# Side-chain substitutions in a minibinder against an ArsR-type protein

The target was an HTH arsR-type domain-containing protein.

Target sequence: MDQVEIFKALSNKTRLQILNWLKDPDLNFPEQKQHANFDHGVCVGQIQVKAGLTQSTVSEYLSTLQRAGLVKSTRVGQWTYYQRNEEAFDALSKIIQTDI

Starting minibinder: QLSKKSRKVRDAAAILISLLESGKLDADIQVKIIDGFGEGYLKAKKNKKDKKGRKKYKKAFRKALKIALKSKSPEVRKAAKRAKARQ

Co-folded model of the target and the binder:
């Protein structure tokens, strides 16, 4: 886990909002046509629509979150899905708790 | 080397305090943040050879605690009270 990447990723309000939406996908996103549940997370297209971002911007934001370890991606066929990485947030709190 | 380690913890603390101030992340993350500051200060108090570190953790915890006690989230406020009581 790279602390510099984490700080960069968490310094943007829209990326924080994406993280919140991914915590509870059933509450934030409509049913996915290609995969009715959110076992693999939320497809990029749904995140793009809800955020109101261009395709290139949402891809850059998700790449930034993934590089920081804050989300995980799963590719099924042509579709890429993102889930929030809960272990990363546990690790983040540990940075403060443990001597470094 | 100690200065480099202290700077790394300071940077993390500043970002986490900013997240608490914004209230933009869900309550579960905010609870983890305040609990982390509480545990960090408890651990720092046990390190008698690092006076400077203890002062930094105390200051960071007190700042985080002030924010979390005023949170709109009852869950975050409860976590702040627990973290305070454990000191």
């Amino acid at each position: 886990m790279d602390q510099v990447e984490i700080f960069k990723a968490l310094s943007n309000k829209t990326r924080l909002q994406i993280l919140n939406w991914l915590k509870d996908p059933d509450l934030n996103f409509p049913e996915q046509k290609q995969h009715a549940n959110f076992d693999h997370g939320v497809c990029v297209g749904q995140i793009q629509v809800k955020a109101g971002l261009t395709q290139s911007t949402v891809s850059e934001y998700l790449s930034t979150l993934q590089r920081a370890g804050l989300v995980k991606s799963t590719r099924v066929g042509q579709w890429t899905y993102y889930q929030r990485n809960e272990e990363a947030f546990d690790a983040l709190s540990k940075i403060i708790q443990t001597d470094i | 080397q100690l200065s480099k380690k202290s700077r790394k913890v300071r940077d993390a603390a500043a970002i986490l305090i900013s997240l608490l101030e914004s209230g933009k992340l869900d309550a579960d993350i905010q609870v983890k943040i305040i609990d982390g500051f509480g545990e960090g200060y408890l651990k720092a108090k046990k390190n008698k050879k690092d006076k400077k570190g203890r002062k930094k953790y105390k200051k960071a915890f007190r700042k985080a605690l002030k924010i979390a006690l005023k949170s709109k989230s009852p869950e975050v406020r409860k976590a702040a009270k627990r973290a305070k009581a454990r000191q």

All structures and outcomes described here were computed, and none was measured.

Round 1. Under the K8N variant, interaction with the target was predicted to be strongly disfavoured. The binder's Lys8, in a loop, had only grazed target Gln3, yet with asparagine the complex could not be modelled reliably. That slight contact did not explain so large a loss, and the starting design remained the current lead.

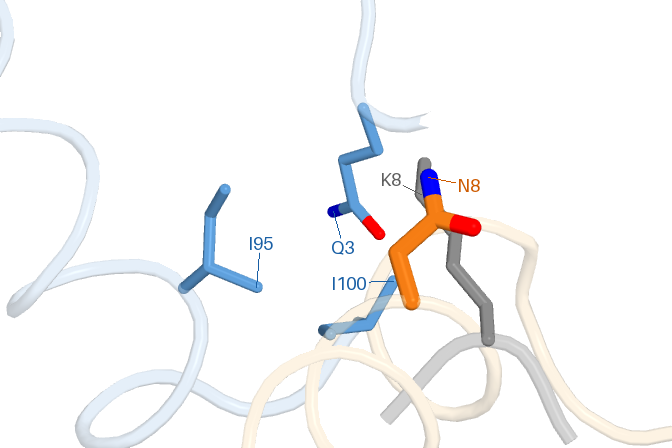
K8N laid onto the earlier pose near target Gln3, Ile95 and Ile100, with the old side chain in gray, the new one in orange and target residues in blue. These views use one predicted model apiece and draw its polar contacts as dashes; the discussion ignores those that don't recur across predictions.

Round 2. In the K8H variant, predicted recognition of the target was far poorer than in the current lead. Histidine, like asparagine, left the binder's placement uncertain. Both are shorter than lysine and lack its dependable positive charge, so reach or charge may have mattered here. Lys8 was kept.

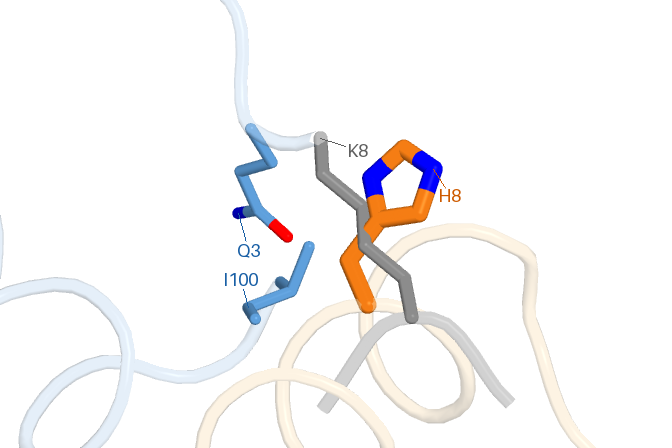
K8H laid onto the earlier pose, with target Gln3 and Ile100.

Round 3. With G36P in place, modelled binding was much weaker than for the current lead. Gly36, in the binder's helix 3, had lain lightly against target Ser93, Ile96 and Gln97, and the variant gave no dependable complex. Proline adds bulk and interrupts helical hydrogen bonding, either of which could have spoiled this close approach. It was discarded.

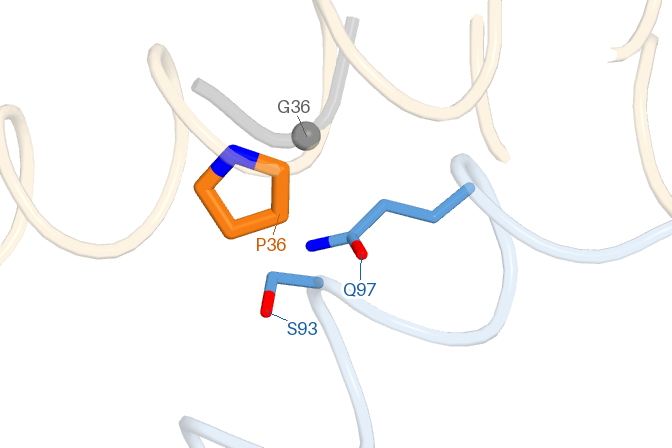
G36P laid onto the earlier pose, with target Ser93 and Gln97.

Round 4. The A13Y variant's computed affinity was lower than that of the current lead. Ala13, in the binder's helix 2, had made no lasting contact with the target, and with tyrosine no trustworthy arrangement emerged. The ring may have needed more room than the site offered, and alanine stayed.

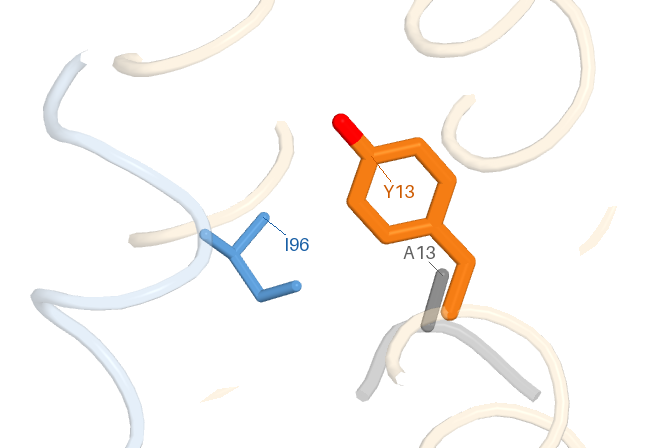
A13Y laid onto the earlier pose, with target Ile96.

Round 5. When the binder carried D26F, its predicted affinity held about steady. The binder's loop residue Asp26 had formed a salt bridge with target Arg84, whereas phenylalanine rested against target Asn20 and Lys23. Binder Tyr57 also gained a hydrogen bond to the backbone of target Ile100. The new contacts apparently offset the lost charge pair, and the substitution was not adopted.

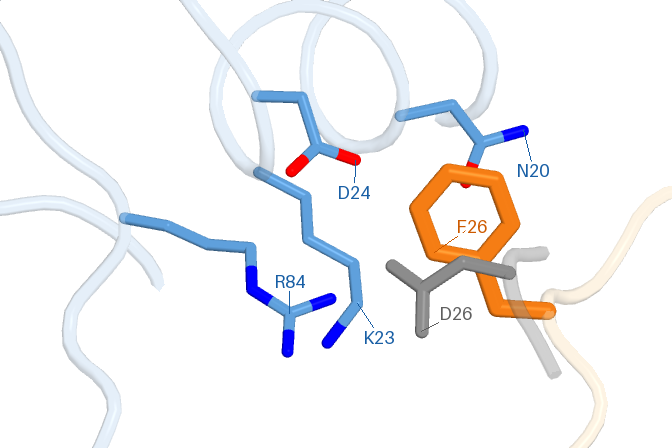
D26F with target Asn20, Lys23, Asp24 and Arg84.

Round 6. Under the L19T variant, interaction with the target was predicted to be favoured. Leu19, in the binder's helix 2, had touched target Leu10 and Leu16, and threonine kept only the Leu16 contact. However, binder Ile15 now reached target Ser11, and the backbone of binder Gly36 formed a hydrogen bond with target Ser93. The smaller side chain may have let both helices settle more closely. This variant became the current lead.

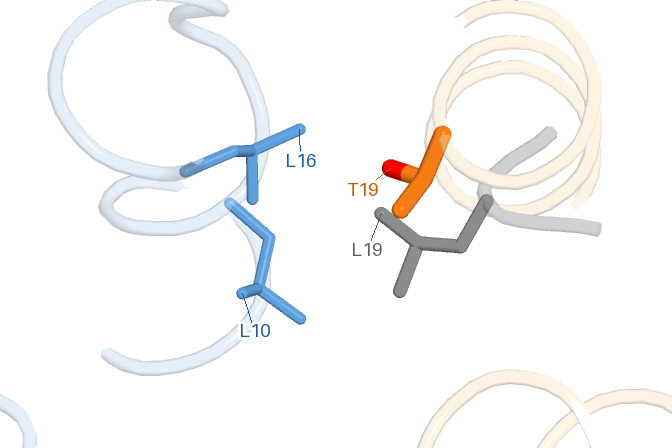
L19T with target Leu10 and Leu16.

Round 7. In the R54L variant, modelled recognition was far poorer than in the current lead. Arg54, in the binder's helix 4, had no persistent contact with the target, yet leucine left the complex ill defined. The contacts offered no explanation, though an effect on the binder's own fold or charge was possible. Arginine was retained.

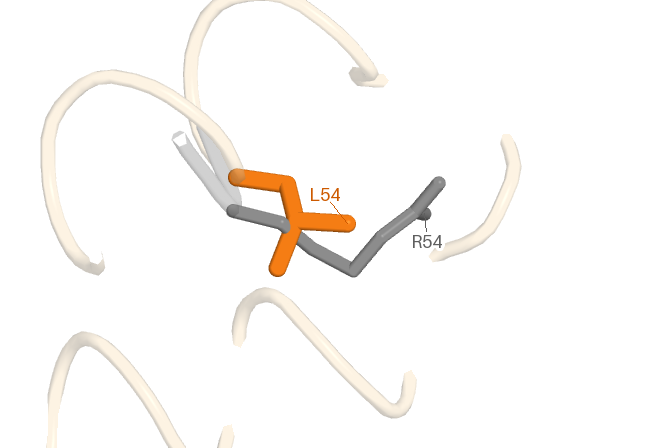
R54L, with no target residue near enough to be drawn.

Round 8. With K24L in place, predicted binding was stronger than for the current lead. In this binder loop, lysine had lain against target Lys13 and Leu16. Leucine kept both contacts and added target Gln17, while binder Lys32 gained packing against target Asp90. Leucine probably suited the nonpolar surface of target Leu16 and the hydrocarbon portions of its neighbours, and it removed a positive charge near target Lys13. L19T/K24L became the current lead.

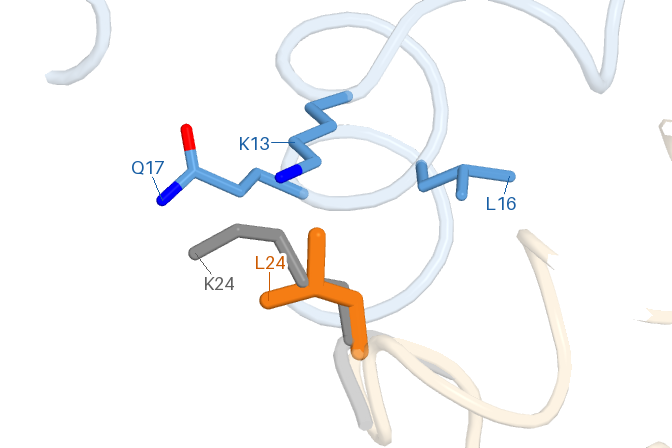
K24L with target Lys13, Leu16 and Gln17.

Round 9. The F37I variant's computed affinity was higher than that of the current lead. Phe37, in the binder's helix 3, had pressed against target Ile96 and Ile100, whereas isoleucine only brushed Ile96. Elsewhere, binder Val9 gained contact with target Gln3. Since the substituted residue itself touched less, the benefit may have come from a better fit of the surrounding surface once the ring was gone. L19T/K24L/F37I became the current lead.

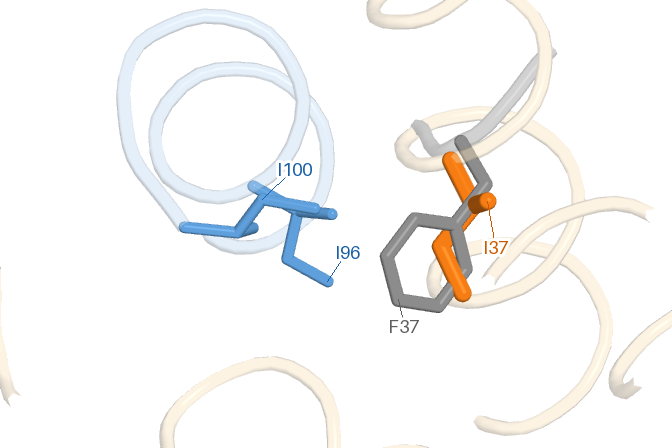
F37I with target Ile96 and Ile100.

Round 10. When the binder carried V9A, its predicted affinity was essentially unchanged. The binder's loop residue Val9 had contacted target Gln3, Val4 and Phe7. Alanine lost Val4 but added a backbone hydrogen bond to Gln3, and binder Arg7 took up contact with target Val4. These exchanges seemed to balance, and valine was kept.

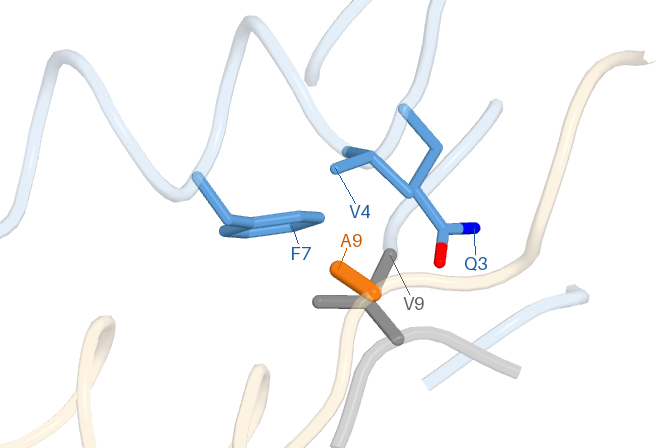
V9A with target Gln3, Val4 and Phe7.

Round 11. Under the K43M variant, interaction with the target was predicted to be largely unaffected. Lys43, in the binder's helix 3, had formed a hydrogen bond with target Gln97, while methionine merely skimmed target Gln97 and Thr98. A salt bridge appeared between binder Asp28 and target Lys23. The hydrogen bond was perhaps dispensable or compensated, and the current lead stood.

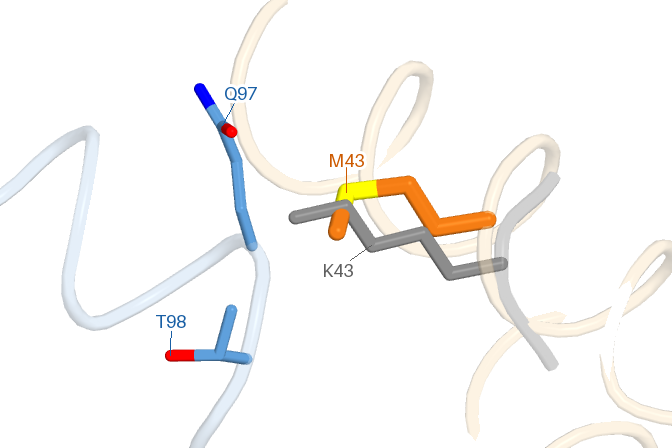
K43M with target Gln97 and Thr98.

Round 12. In the I33L variant, modelled recognition was far poorer than in the current lead. At this position in the binder's helix 3, both isomers touched target Ile96. With leucine, however, binder Val9 lost target Gln3, binder Leu25 lost target Leu19, and the hydrogen bond from binder Gly36 to target Ser93 disappeared. Isoleucine's branching close to the backbone probably helped seat the wider interface, and it was retained.

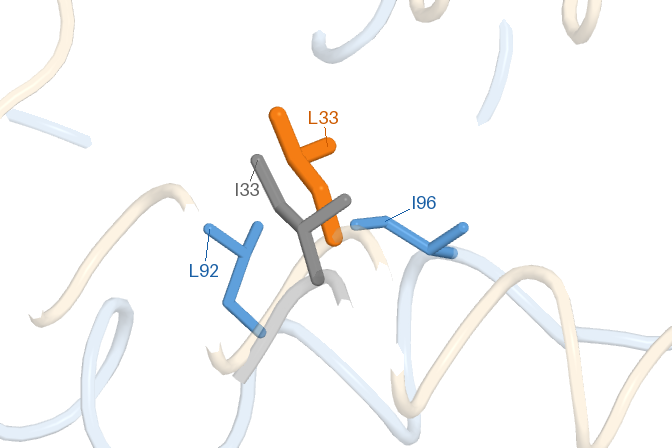
I33L with target Leu92 and Ile96.

Round 13. With A12Y in place, predicted binding was much weaker than for the current lead. Ala12, in the binder's helix 2, had fitted against target Phe7 and Ile100, but tyrosine kept only Phe7. Binder Val9 lost target Gln3, and binder Lys32 exchanged its packing against target Phe89 and Asp90 for Ser93. The ring was probably too large for a site that suited a methyl group, and it was rejected.

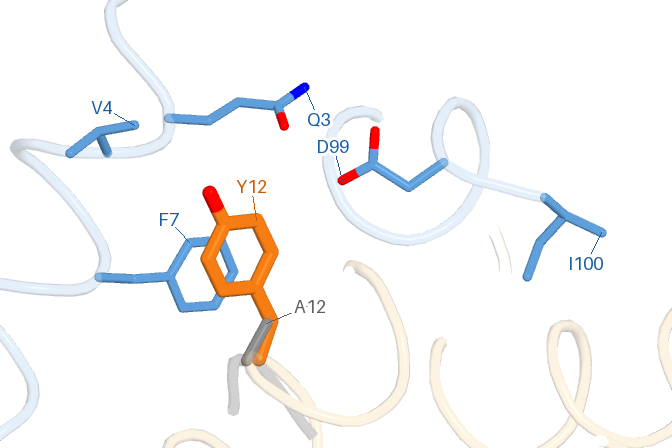
A12Y with target Gln3, Val4, Phe7, Asp99 and Ile100.

Round 14. The R54L variant, now built on L19T/K24L/F37I, had a far lower computed affinity than the current lead. Neither side chain held on to the target. Binder Val9 moved from target Gln3 to Ile100, binder Leu24 lost target Gln17, and binder Leu25 lost target Leu19, although binder Asp28 paired with target Lys23. As in round 7, the effect appeared to be indirect, and Arg54 stayed.

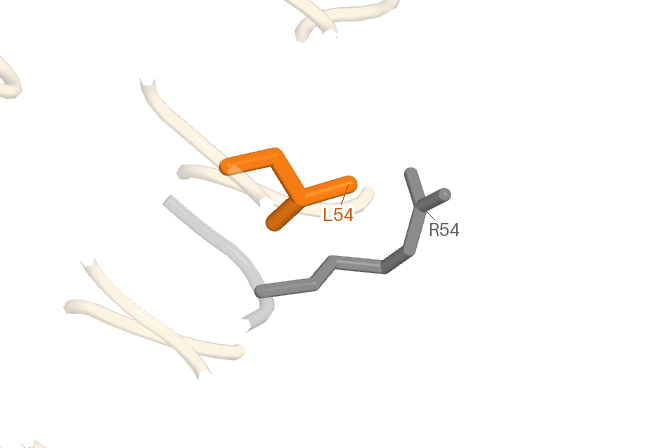
R54L, with no target residue within drawing range.

Round 15. When the binder carried I15Q, its predicted affinity fell sharply. Ile15, in the binder's helix 2, had covered target Phe7, Leu10 and Ser11, whereas glutamine made only glancing contact with Ser11. Binder Ala12, Leu25 and Gly36 also lost contacts. Gains elsewhere, including a backbone hydrogen bond from binder Leu24 to target Asn20, did not compensate. A polar amide was presumably a poor match for this largely hydrophobic patch, so isoleucine remained.

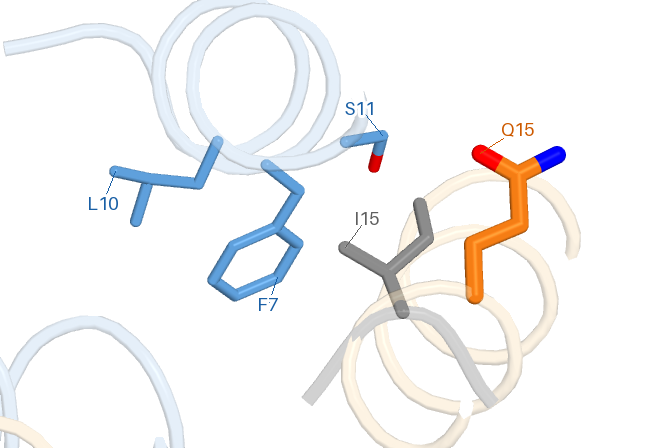
I15Q with target Phe7, Leu10 and Ser11.

Round 16. Under the G36A variant, interaction with the target was predicted to be strongly disfavoured. Binder Gly36 had made a backbone hydrogen bond to target Ser93, but alanine only grazed target Ile96, and the binder shifted. Its Thr19 gained target Phe7 and Leu10, while its Ala12 lost target Phe7 and Ile100. Together with round 3, this suggested that even a small side chain obstructed the approach of helix 3. Glycine was kept.

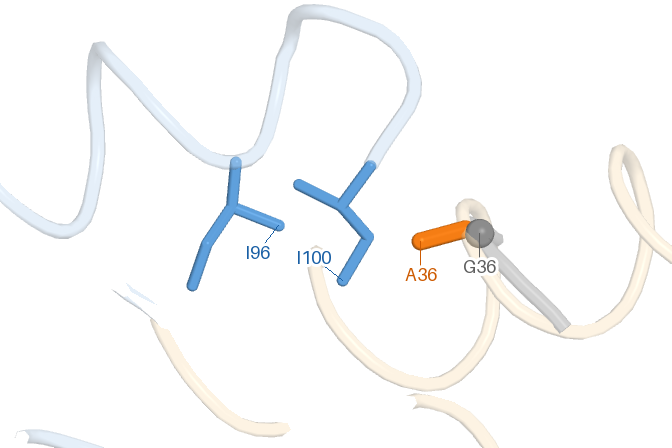
G36A, with the old binder laid onto the new pose, beside target Ile96 and Ile100.

Round 17. In the L24Q variant, modelled recognition was far poorer than in the current lead. Glutamine in the binder's loop still touched target Leu16 and Gln17 but lost Lys13. Binder Lys32 also lost its packing against target Asp90, while binder Asp28 gained a salt bridge to target Lys23. Leucine had now outperformed both lysine and glutamine, suggesting that nonpolar character mattered beyond the removal of charge, and it was retained.

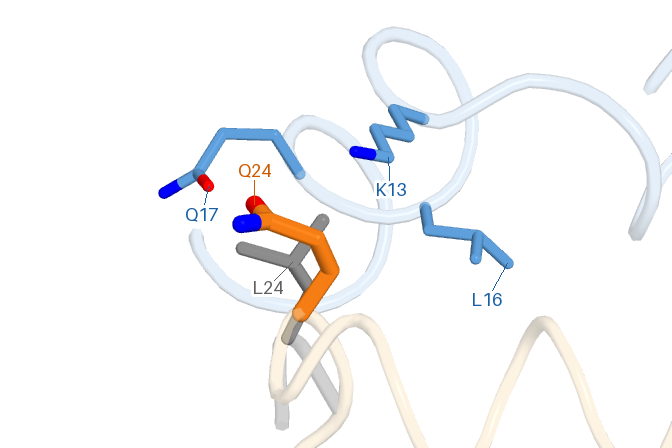
L24Q with target Lys13, Leu16 and Gln17.

Round 18. With Y57L in place, predicted binding was much weaker than for the current lead. Tyr57, in the binder's helix 4, had formed hydrogen bonds with the backbone of target Ile96, Gln97 and Asp99 and had lain against Gln97 and Ile100. Leucine, shorter and without a hydroxyl, sustained none of these contacts, and the binder moved. Tyrosine probably anchored the end of the target chain, although the roles of ring and hydroxyl were not separated. It was kept.

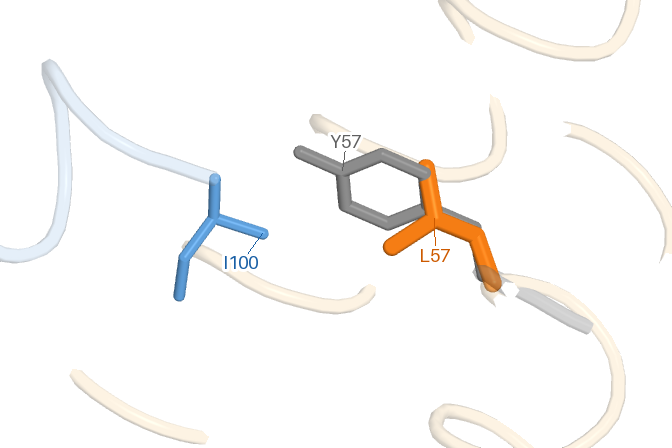
Y57L, with the old binder laid onto the new pose, beside target Ile100.

Round 19. The G40Y variant's computed affinity was far lower than that of the current lead. Gly40, in the binder's helix 3, had just touched target Gln97, and with tyrosine no credible complex was obtained. Lying one turn from Gly36 on the same helical face, the position probably had no room for a ring. Glycine remained.

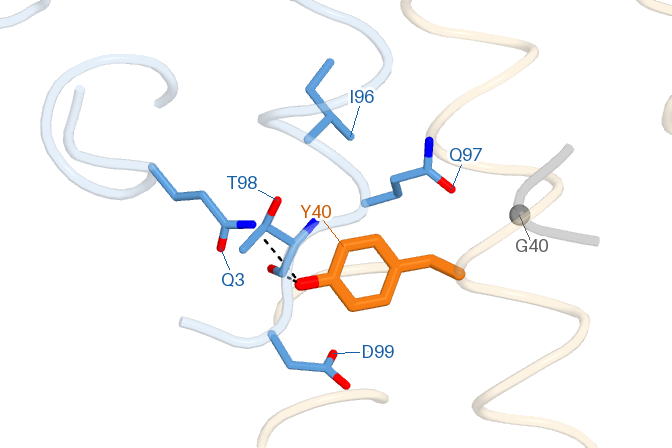
G40Y laid onto the earlier pose, with target Gln3, Ile96, Gln97, Thr98 and Asp99.

The best design overall was L19T/K24L/F37I. Its predicted binding was far better than that of the starting design, and its interface was modelled with confidence.

Final sequence: QLSKKSRKVRDAAAILISTLESGLLDADIQVKIIDGIGEGYLKAKKNKKDKKGRKKYKKAFRKALKIALKSKSPEVRKAAKRAKARQ

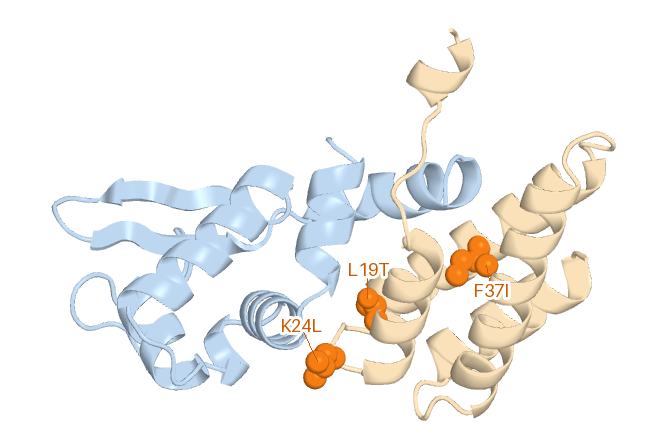
The final complex, with the target in pale blue, the binder in pale orange and the side chains that differ from the start as orange spheres.

Along the target's N-terminal helices, the predictions favoured compact, mostly nonpolar binder side chains: Ile15 against target Phe7 and Leu10, a small Ala12 against target Phe7 and Ile100, and Leu24 across target Lys13, Leu16 and Gln17. Along the target's C-terminal end, they favoured binder Ile33 against target Ile96, glycine at binder positions 36 and 40 near target Ser93 and Gln97, and binder Tyr57 to bond with the target backbone. More contact from a single residue was not always better, since threonine was preferred to leucine at binder position 19 and isoleucine to phenylalanine at 37. Binder positions 9, 26 and 43 each tolerated the alternative tried.

The predictions argued against large rings at binder positions 12, 13 and 40, added bulk at 36, polar residues at 15 and 24, and leucine at 33 or 57. They also favoured keeping the binder's Lys8 and Arg54, whose importance their direct contacts did not explain.